# Side-chain recognition between a minibinder and a bacterial acetyltransferase

The target is a bacterial acetyltransferase, or possibly one domain of it.

Target sequence: MLSAPAPLSPEHRLDDFACGVDSLDDWLKRRARSNQVSGASRTYVVAERTQVVGYYCLASGALALSDAPALLRRNMPDPVPVAILGRLAIHQAWQGRGVGVALLQDAVLRTLHASEILGIRGLLVHALSAEAKAFYEHHGFVASPTQPMTLILSLKRKVAEHDHK

Starting binder sequence: PSLEELRKIMEDLANELNEKYKDYLFQIRVELDEEEEDFNIYVVVFDLRPGVGYVTVFELDVPLDVDVEKLKDRIREVVKEEVEENQ

Here is the predicted structure of the unmutated complex.
């Protein structure tokens, strides 16, 4: 049974994480905690008990308006303030089970919550492969016309009247 | 309903919406707010039309004794309005 996505904490075990991409495994094991302390990025994980089986990280950033897709340029500041989804990786034993989609959903919601206290208009990702690019495009991300492996999802928040408190 | 019951119902509703509106992806997250004694419901709407690039999140806070059938109908209406506005 997997935990809900949560911030990386000292109790989490990272040593057996293996997603099939050495750089993503290595970053989690060697950099994620120091970045958590310094504030350079924020890592969120799903775990089976304490063993991490999936993670993503967020950092702040900006995208030049000229690099944004045309439909996303309307009513946007220059540069466009964004959250950067820096990495997203799933343990090999858990791939193909919807964990990646769940982590992306969590990243979207967490970015929306952060946008209540910081100016953030979108979620940006740098895809490292065509397969990764296809995954993000399947979820509505749109590639920058000038940086084809950089994809952006614009965030809109609405409150439904019937259930407004 | 219990939190687990409502989560299952909302998952089924999201599946229904995903079958009906192929240009979108719907996900619904339910959280229990014990302090306010409410369910916090997030309807996440990914717009999959080429070149659009938006995700919209509708937040609905409902009491723990919510009429589930009315809630489902409200979510269907919110989603329908969003889809029609985008056309």
């Amino acid at each position: 049974m997997l935990s809900a996505p949560a911030p990386l904490s000292p109790e989490h075990r990272l040593d057996d994480f293996a997603c099939g991409v050495d750089s993503l495994d290595d970053w989690l094991k060697r950099r994620a905690r120091s970045n958590q302390v310094s504030g350079a990025s924020r890592t969120y994980v799903v775990a089976e008990r304490t063993q991490v089986v999936g993670y993503y990280c967020l950092a702040s950033g900006a995208l030049a308006l000229s690099d944004a897709p045309a439909l996303l340029r309307r009513n946007m500041p220059d540069p466009v303030p964004v959250a950067i989804l820096g990495r997203l990786a799933i343990h090999q034993a858990w791939q193909g089970r919807g964990v990646g989609v769940a982590l992306l959903q969590d990243a979207v919601l967490r970015t929306l919550h952060a946008s209540e206290i910081l100016g953030i208009r979108g979620l940006l990702v740098h895809a490292l492969s065509a397969e990764a690019k296809a995954f993000y495009e399947h979820h509505g991300f749109v590639a920058s016309p000038t940086q084809p492996m950089t994809l952006i999802l614009s965030l809109k928040r609405k409150v439904a009247e019937h259930d407004h408190k | 309903p219990s939190l687990e019951e409502l989560r299952k119902i909302m998952e089924d509703l999201a599946n229904e919406l995903n079958e009906k509106y192929k240009d979108y992806l719907f996900q619904i997250r339910v959280e229990l707010d014990e302090e306010e004694e409410d369910f916090n419901i997030y309807v996440v709407v990914f717009d999959l039309r080429p070149g659009v690039g938006y995700v919209t999140v509708f937040e609905l806070d409902v009491p723990l004794d919510v009429d589930v059938e009315k809630l489902k109908d409200r979510i269907r209406e919110v989603v329908k309005e969003e889809v029609e506005e985008n056309q």

All structures here are computed models, and the effects on binding are predicted from them rather than measured.

## The binder's strands

The first step applies Gln27Ile + Phe58Asp to the starting design. Gln27, on the binder's first strand, rests against target Gln105, and Phe58, on the third, against target Lys158. Neither design is predicted to bind clearly better, so the start remains the current lead. Ile27 still meets target Gln105, while Asp58 has no steady partner. New polar contacts with target Glu161 and His162 may offset that loss.

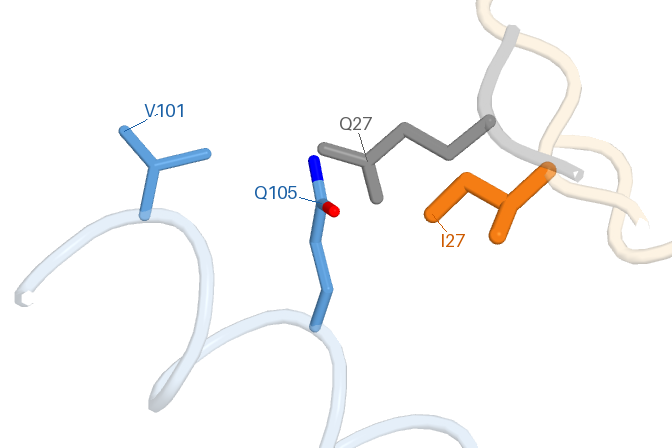
Gln27Ile beside target Val101 and Gln105, with the old side chain gray, the new one orange and target residues blue. Here and below, any dashes link polar atoms that lie close in one sampled model; the discussion ignores those that don't recur across predictions.

Val55Ile alters a third-strand residue that nestles among target Val108, Leu153 and Leu155 and forms backbone hydrogen bonds with target Ser154 and Lys156. The variant's estimated affinity is far below the current lead's, and valine stays. The model cannot place this binder reliably, so the cause is uncertain, but an extra carbon in a snug site could push the paired backbones apart.

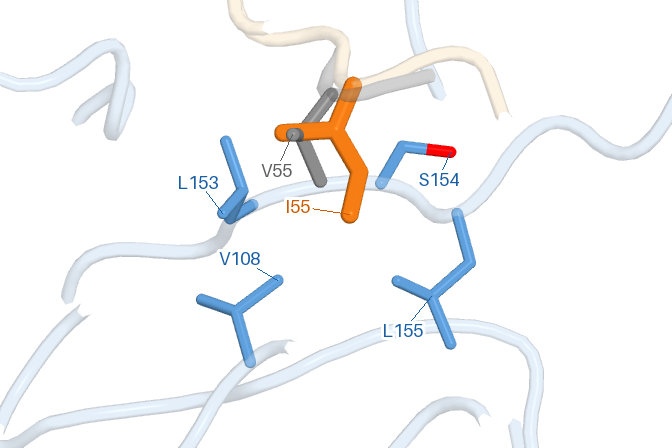
Val55Ile with target Val108, Leu153, Ser154 and Leu155.

Arg29Phe replaces a first-strand arginine that forms a salt bridge with target Asp106 and lies against target Leu109. The mutation is predicted to weaken binding and is dropped. No dependable pose emerges, though a phenyl ring cannot supply arginine's charge or hydrogen bonds.

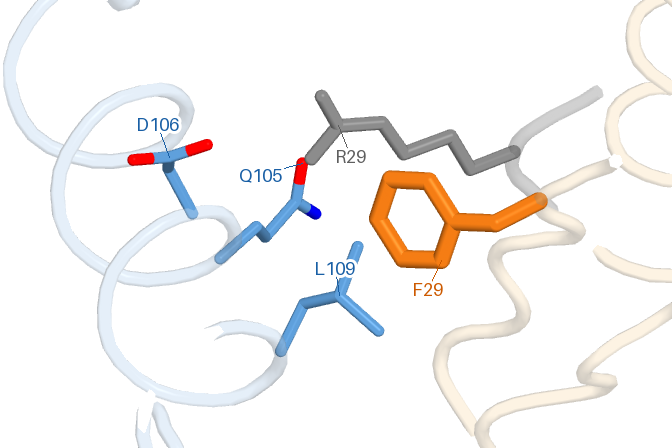
Arg29Phe with target Gln105, Asp106 and Leu109.

## Around target Lys158 and Asp106

Glu82Trp changes a residue on the binder's second helix that forms a salt bridge with target Lys158. After this mutation the binder is expected to gain affinity, and it becomes the current lead. Trp82 lies against the same lysine, suggesting that a broad ring along the lysine's hydrocarbon stem can more than replace the charge pair.

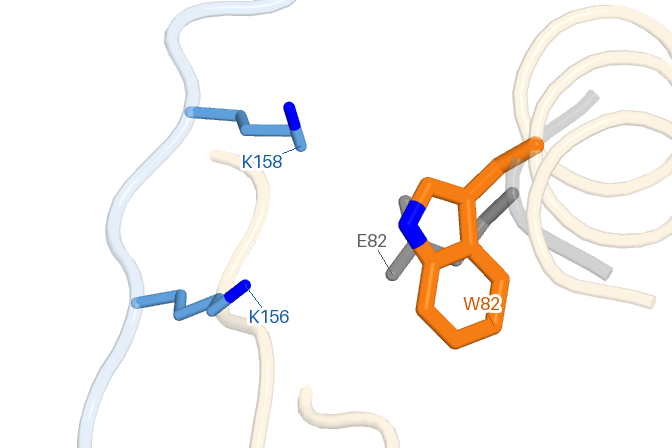
Glu82Trp with target Lys156 and Lys158.

Arg29Leu puts an aliphatic side chain where arginine meets target Asp106 and Leu109. Of the two designs, the current lead is the better predicted binder and is kept. Leu29 still touches target Leu109, but the salt bridge is gone, as is binder Val44's contact with that leucine. Hydrophobic contact alone seems insufficient at position 29.

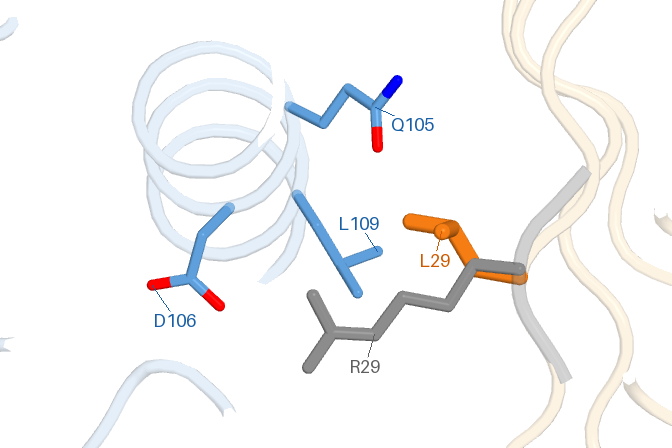
Arg29Leu with target Gln105, Asp106 and Leu109.

Thr56Val exchanges a hydroxyl for a methyl on the third strand, against target Lys156 and Lys158. Affinity is estimated to be lower than the current lead's, so threonine stays. Val56 touches both lysines, although binder Gln27 loses its packing against target Gln105. The local contacts do not explain the result; a hydroxyl may simply suit these charged surroundings better.

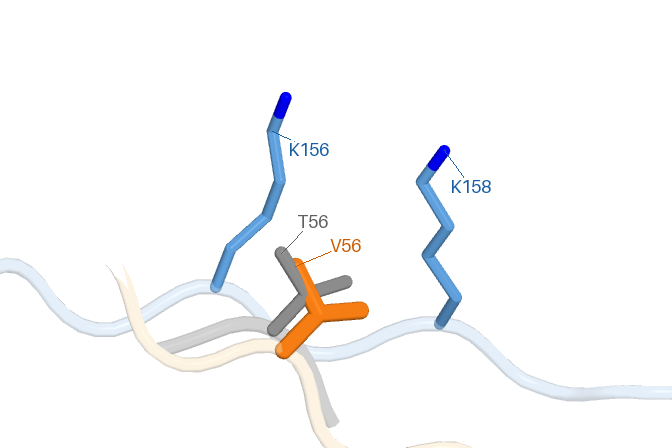
Thr56Val with target Lys156 and Lys158.

## The target's terminal strand and the neighboring helices

Val78Leu + Trp82Glu changes two residues of the second helix, which touch target Ala160 and Lys158 respectively. The pair is predicted to strengthen binding greatly and is carried forward. Leu78 meets target Glu161, and the restored Glu82 forms salt bridges with target Lys156 and Arg157. The backbone of binder Val57 now pairs with target Arg157 and Val159, suggesting a shift in strand register.

This design differs from the start only by Val78Leu, so leucine accounts for its advantage over the start, perhaps by favoring the new register. Tryptophan at 82 is untested alongside Leu78.

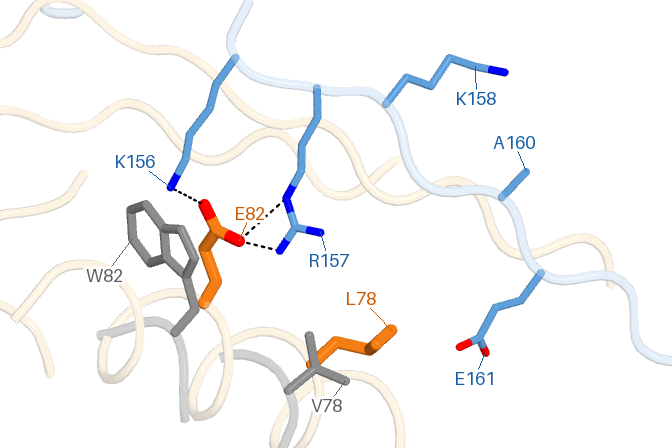
Val78Leu + Trp82Glu with target Lys156, Arg157, Lys158, Ala160 and Glu161.

Phe46Leu shrinks a second-strand residue that contacts target Val108, His139 and Leu153. The binder is expected to lose much affinity relative to the current lead, and phenylalanine is retained. Leu46 reaches the latter two residues but misses the valine, so the full ring is probably needed to fill this patch.

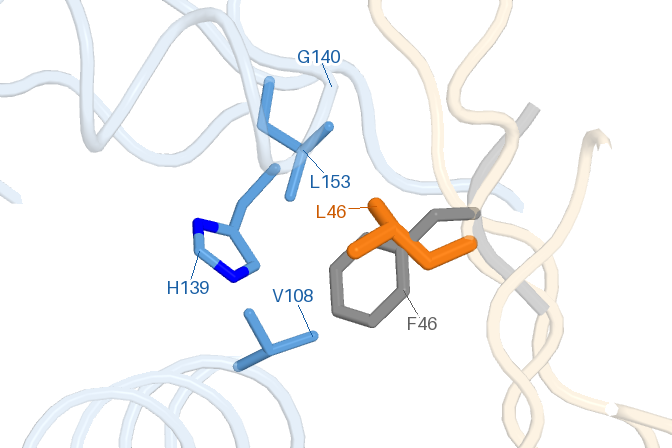
Phe46Leu with target Val108, His139, Gly140 and Leu153.

The next step is Gln27Ala + Asp61Asn. In the current lead, Gln27 hydrogen-bonds to target Gln105, while Asp61 pairs its backbone with target Glu161 and Asp163 and both touches and hydrogen-bonds to target His162. Neither design emerges as the better predicted binder, so the lead is unchanged. The binder shifts, with Ala27 against target Gln105 and Asn61 making a backbone hydrogen bond to target His162. New contacts, including a backbone bond from binder Gly53 to target Gly140, may compensate for those lost.

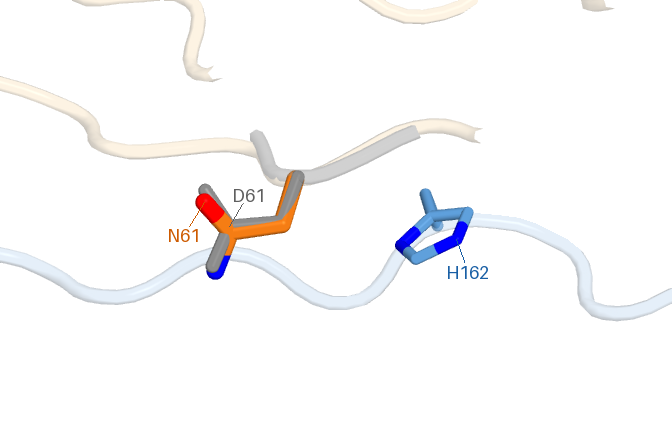
Asp61Asn beside target His162, with the old binder superimposed on the new pose.

Tyr42Leu + Phe58Met removes two aromatic rings, the first lying against target Leu109 and His113 and the second against target Val159. Estimated affinity falls far below the current lead's, and both rings stay. No trustworthy bound arrangement is found. Lost packing surface is a plausible cause, but neither mutation can be singled out.

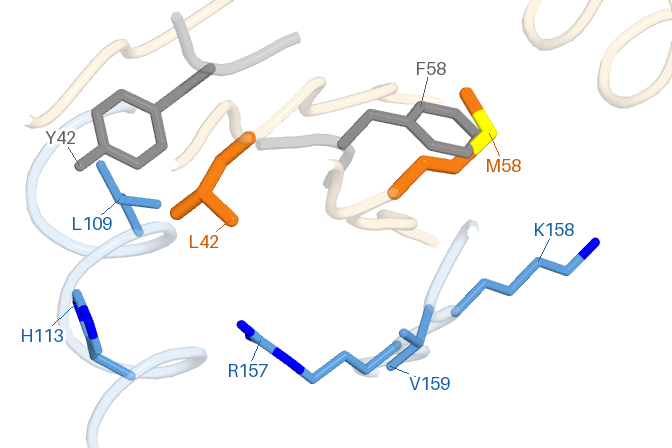
Tyr42Leu + Phe58Met with target Leu109, His113, Arg157, Lys158 and Val159.

Leu78Ile moves the branch point of the side chain that meets target Glu161. Its computed effect is to weaken binding sharply, so leucine is kept. Ile78 only grazes target Ala160, and binder Thr56 returns to target Lys156 and Lys158, its partners in the start. Both valine and isoleucine branch next to the backbone and fare worse than leucine, which suggests that shape matters here beyond hydrophobicity.

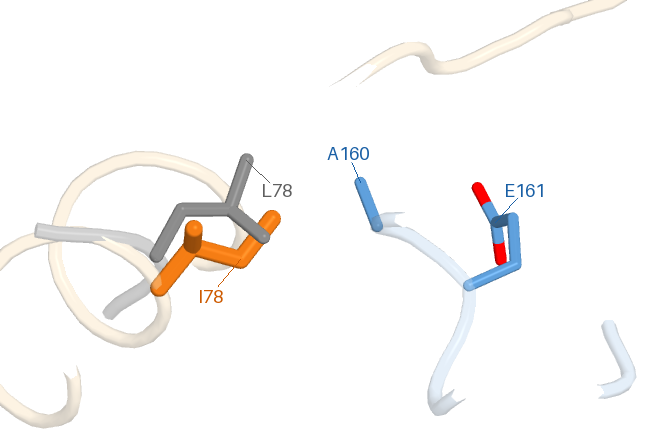
Leu78Ile with target Ala160 and Glu161.

Asp61His places an imidazole where aspartate engages target Glu161, His162 and Asp163. A loss of affinity is expected relative to the current lead, which stands. His61 merely brushes target Ala160 and His162, and the backbone of binder Val57 trades target Arg157 for Lys156. The bulkier residue may loosen this end of the strand pairing.

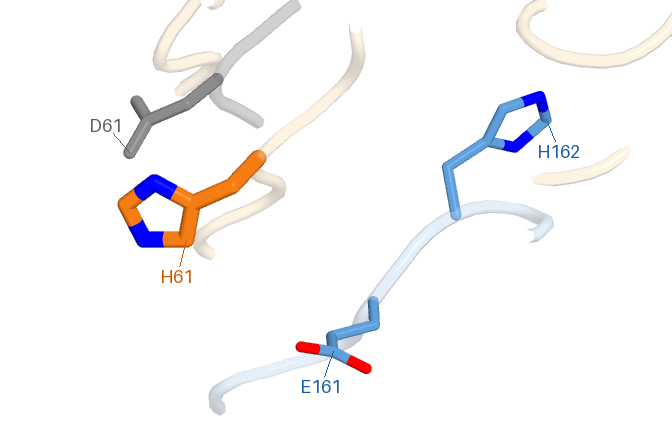
Asp61His with target Glu161 and His162.

## The sheet face opposite target Gln105 and Leu109

Val44Phe enlarges a second-strand residue that touches target Leu109. Of the two designs, the variant is the better predicted binder, and it becomes the current lead. Phe44 spans target Gln105, Val108 and Leu109, while binder Leu25 gains contact with target His138 and binder Gln27 a hydrogen bond to target His139. Broader coverage of the helices apparently outweighs the losses, which include binder Arg29's salt bridge to target Asp106.

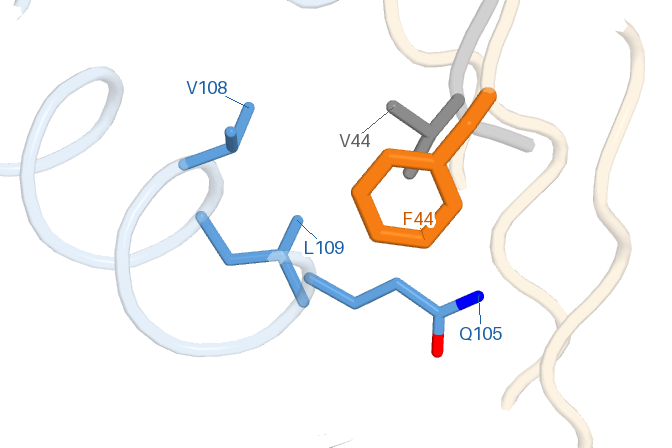
Val44Phe with target Gln105, Val108 and Leu109.

Gln27His + Phe46Asp replaces a glutamine hydrogen-bonded to target Gln105 and His139 and a ring resting on target His139 and Leu153. The variant's affinity is estimated to be far lower than the current lead's, and it is set aside. His27 touches target Val101 and still bonds to target Gln105, but Asp46 scarcely reaches target His139. A charge in a largely nonpolar site is the likelier cause, in keeping with Phe46Leu, though this step does not separate the two mutations.

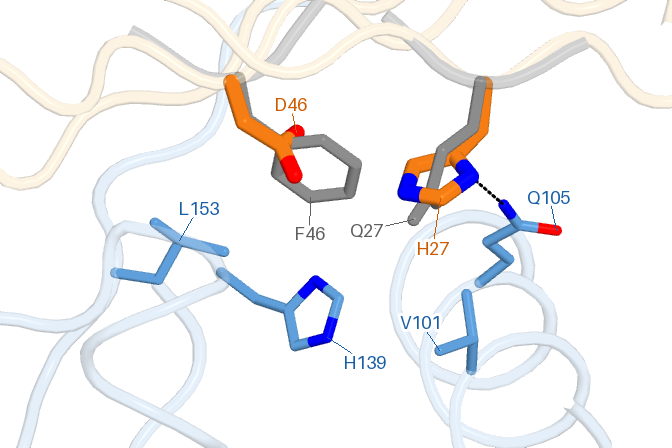
Gln27His + Phe46Asp with target Val101, Gln105, His139 and Leu153.

Arg29Gln shortens and neutralizes a side chain that now hydrogen-bonds to the backbone of target Ala102. The mutation is predicted to weaken binding, so arginine remains. Gln29 makes only glancing contact with target Gln105 and Leu109. Taken with the phenylalanine and leucine variants, this suggests that arginine's value lies in reaching a polar partner, whether a carboxylate or the backbone.

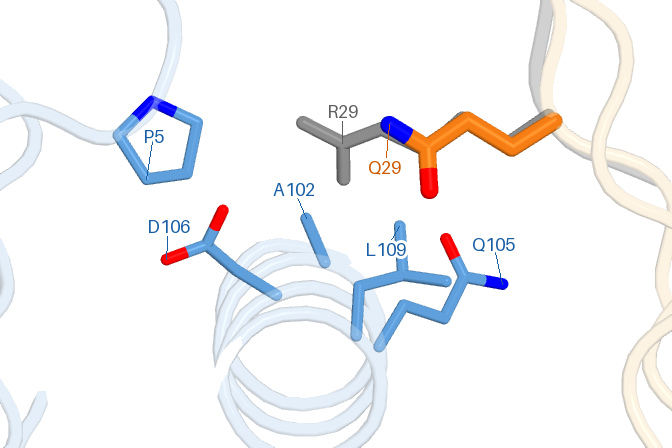
Arg29Gln with target Pro5, Ala102, Gln105, Asp106 and Leu109.

## The interface as a whole

The best design of the series carries Val44Phe + Val78Leu and is predicted to bind far better than the start, with a confidently modelled interface.

Final binder sequence: PSLEELRKIMEDLANELNEKYKDYLFQIRVELDEEEEDFNIYVFVFDLRPGVGYVTVFELDVPLDVDVEKLKDRIRELVKEEVEENQ

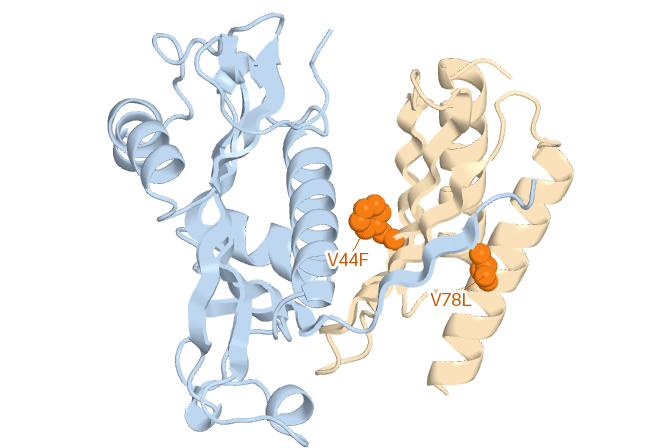
The final complex, with the target pale blue, the binder pale orange and the Val44Phe and Val78Leu side chains as orange spheres.

The predictions favor a binder strand, from Gly53 to Asp61, whose backbone pairs along target Ser154 to Asp163. Beside it they favor a hydrophobic sheet face: Val55 and Val57, with aromatic rings at 44 and 46 and possibly 42, covering target Val108, Leu109, Leu112 and Leu153. Leucine is preferred at binder position 78, perhaps indirectly, since it is not among the final design's direct contacts.

Around this core, the models favor polar binder residues: a long hydrogen-bond donor in Arg29, threonine at 56 and a compact side chain such as aspartate at 61. Binder Glu82 complements target Lys156 and Arg157, although tryptophan is preferred there in the starting design, and binder position 27 appears tolerant. The changes to avoid, by these predictions, are isoleucine at 55 or 78, a smaller or charged residue at 46, valine at 56, histidine at 61, loss of Arg29, and removal of the rings at 42 and 58 together.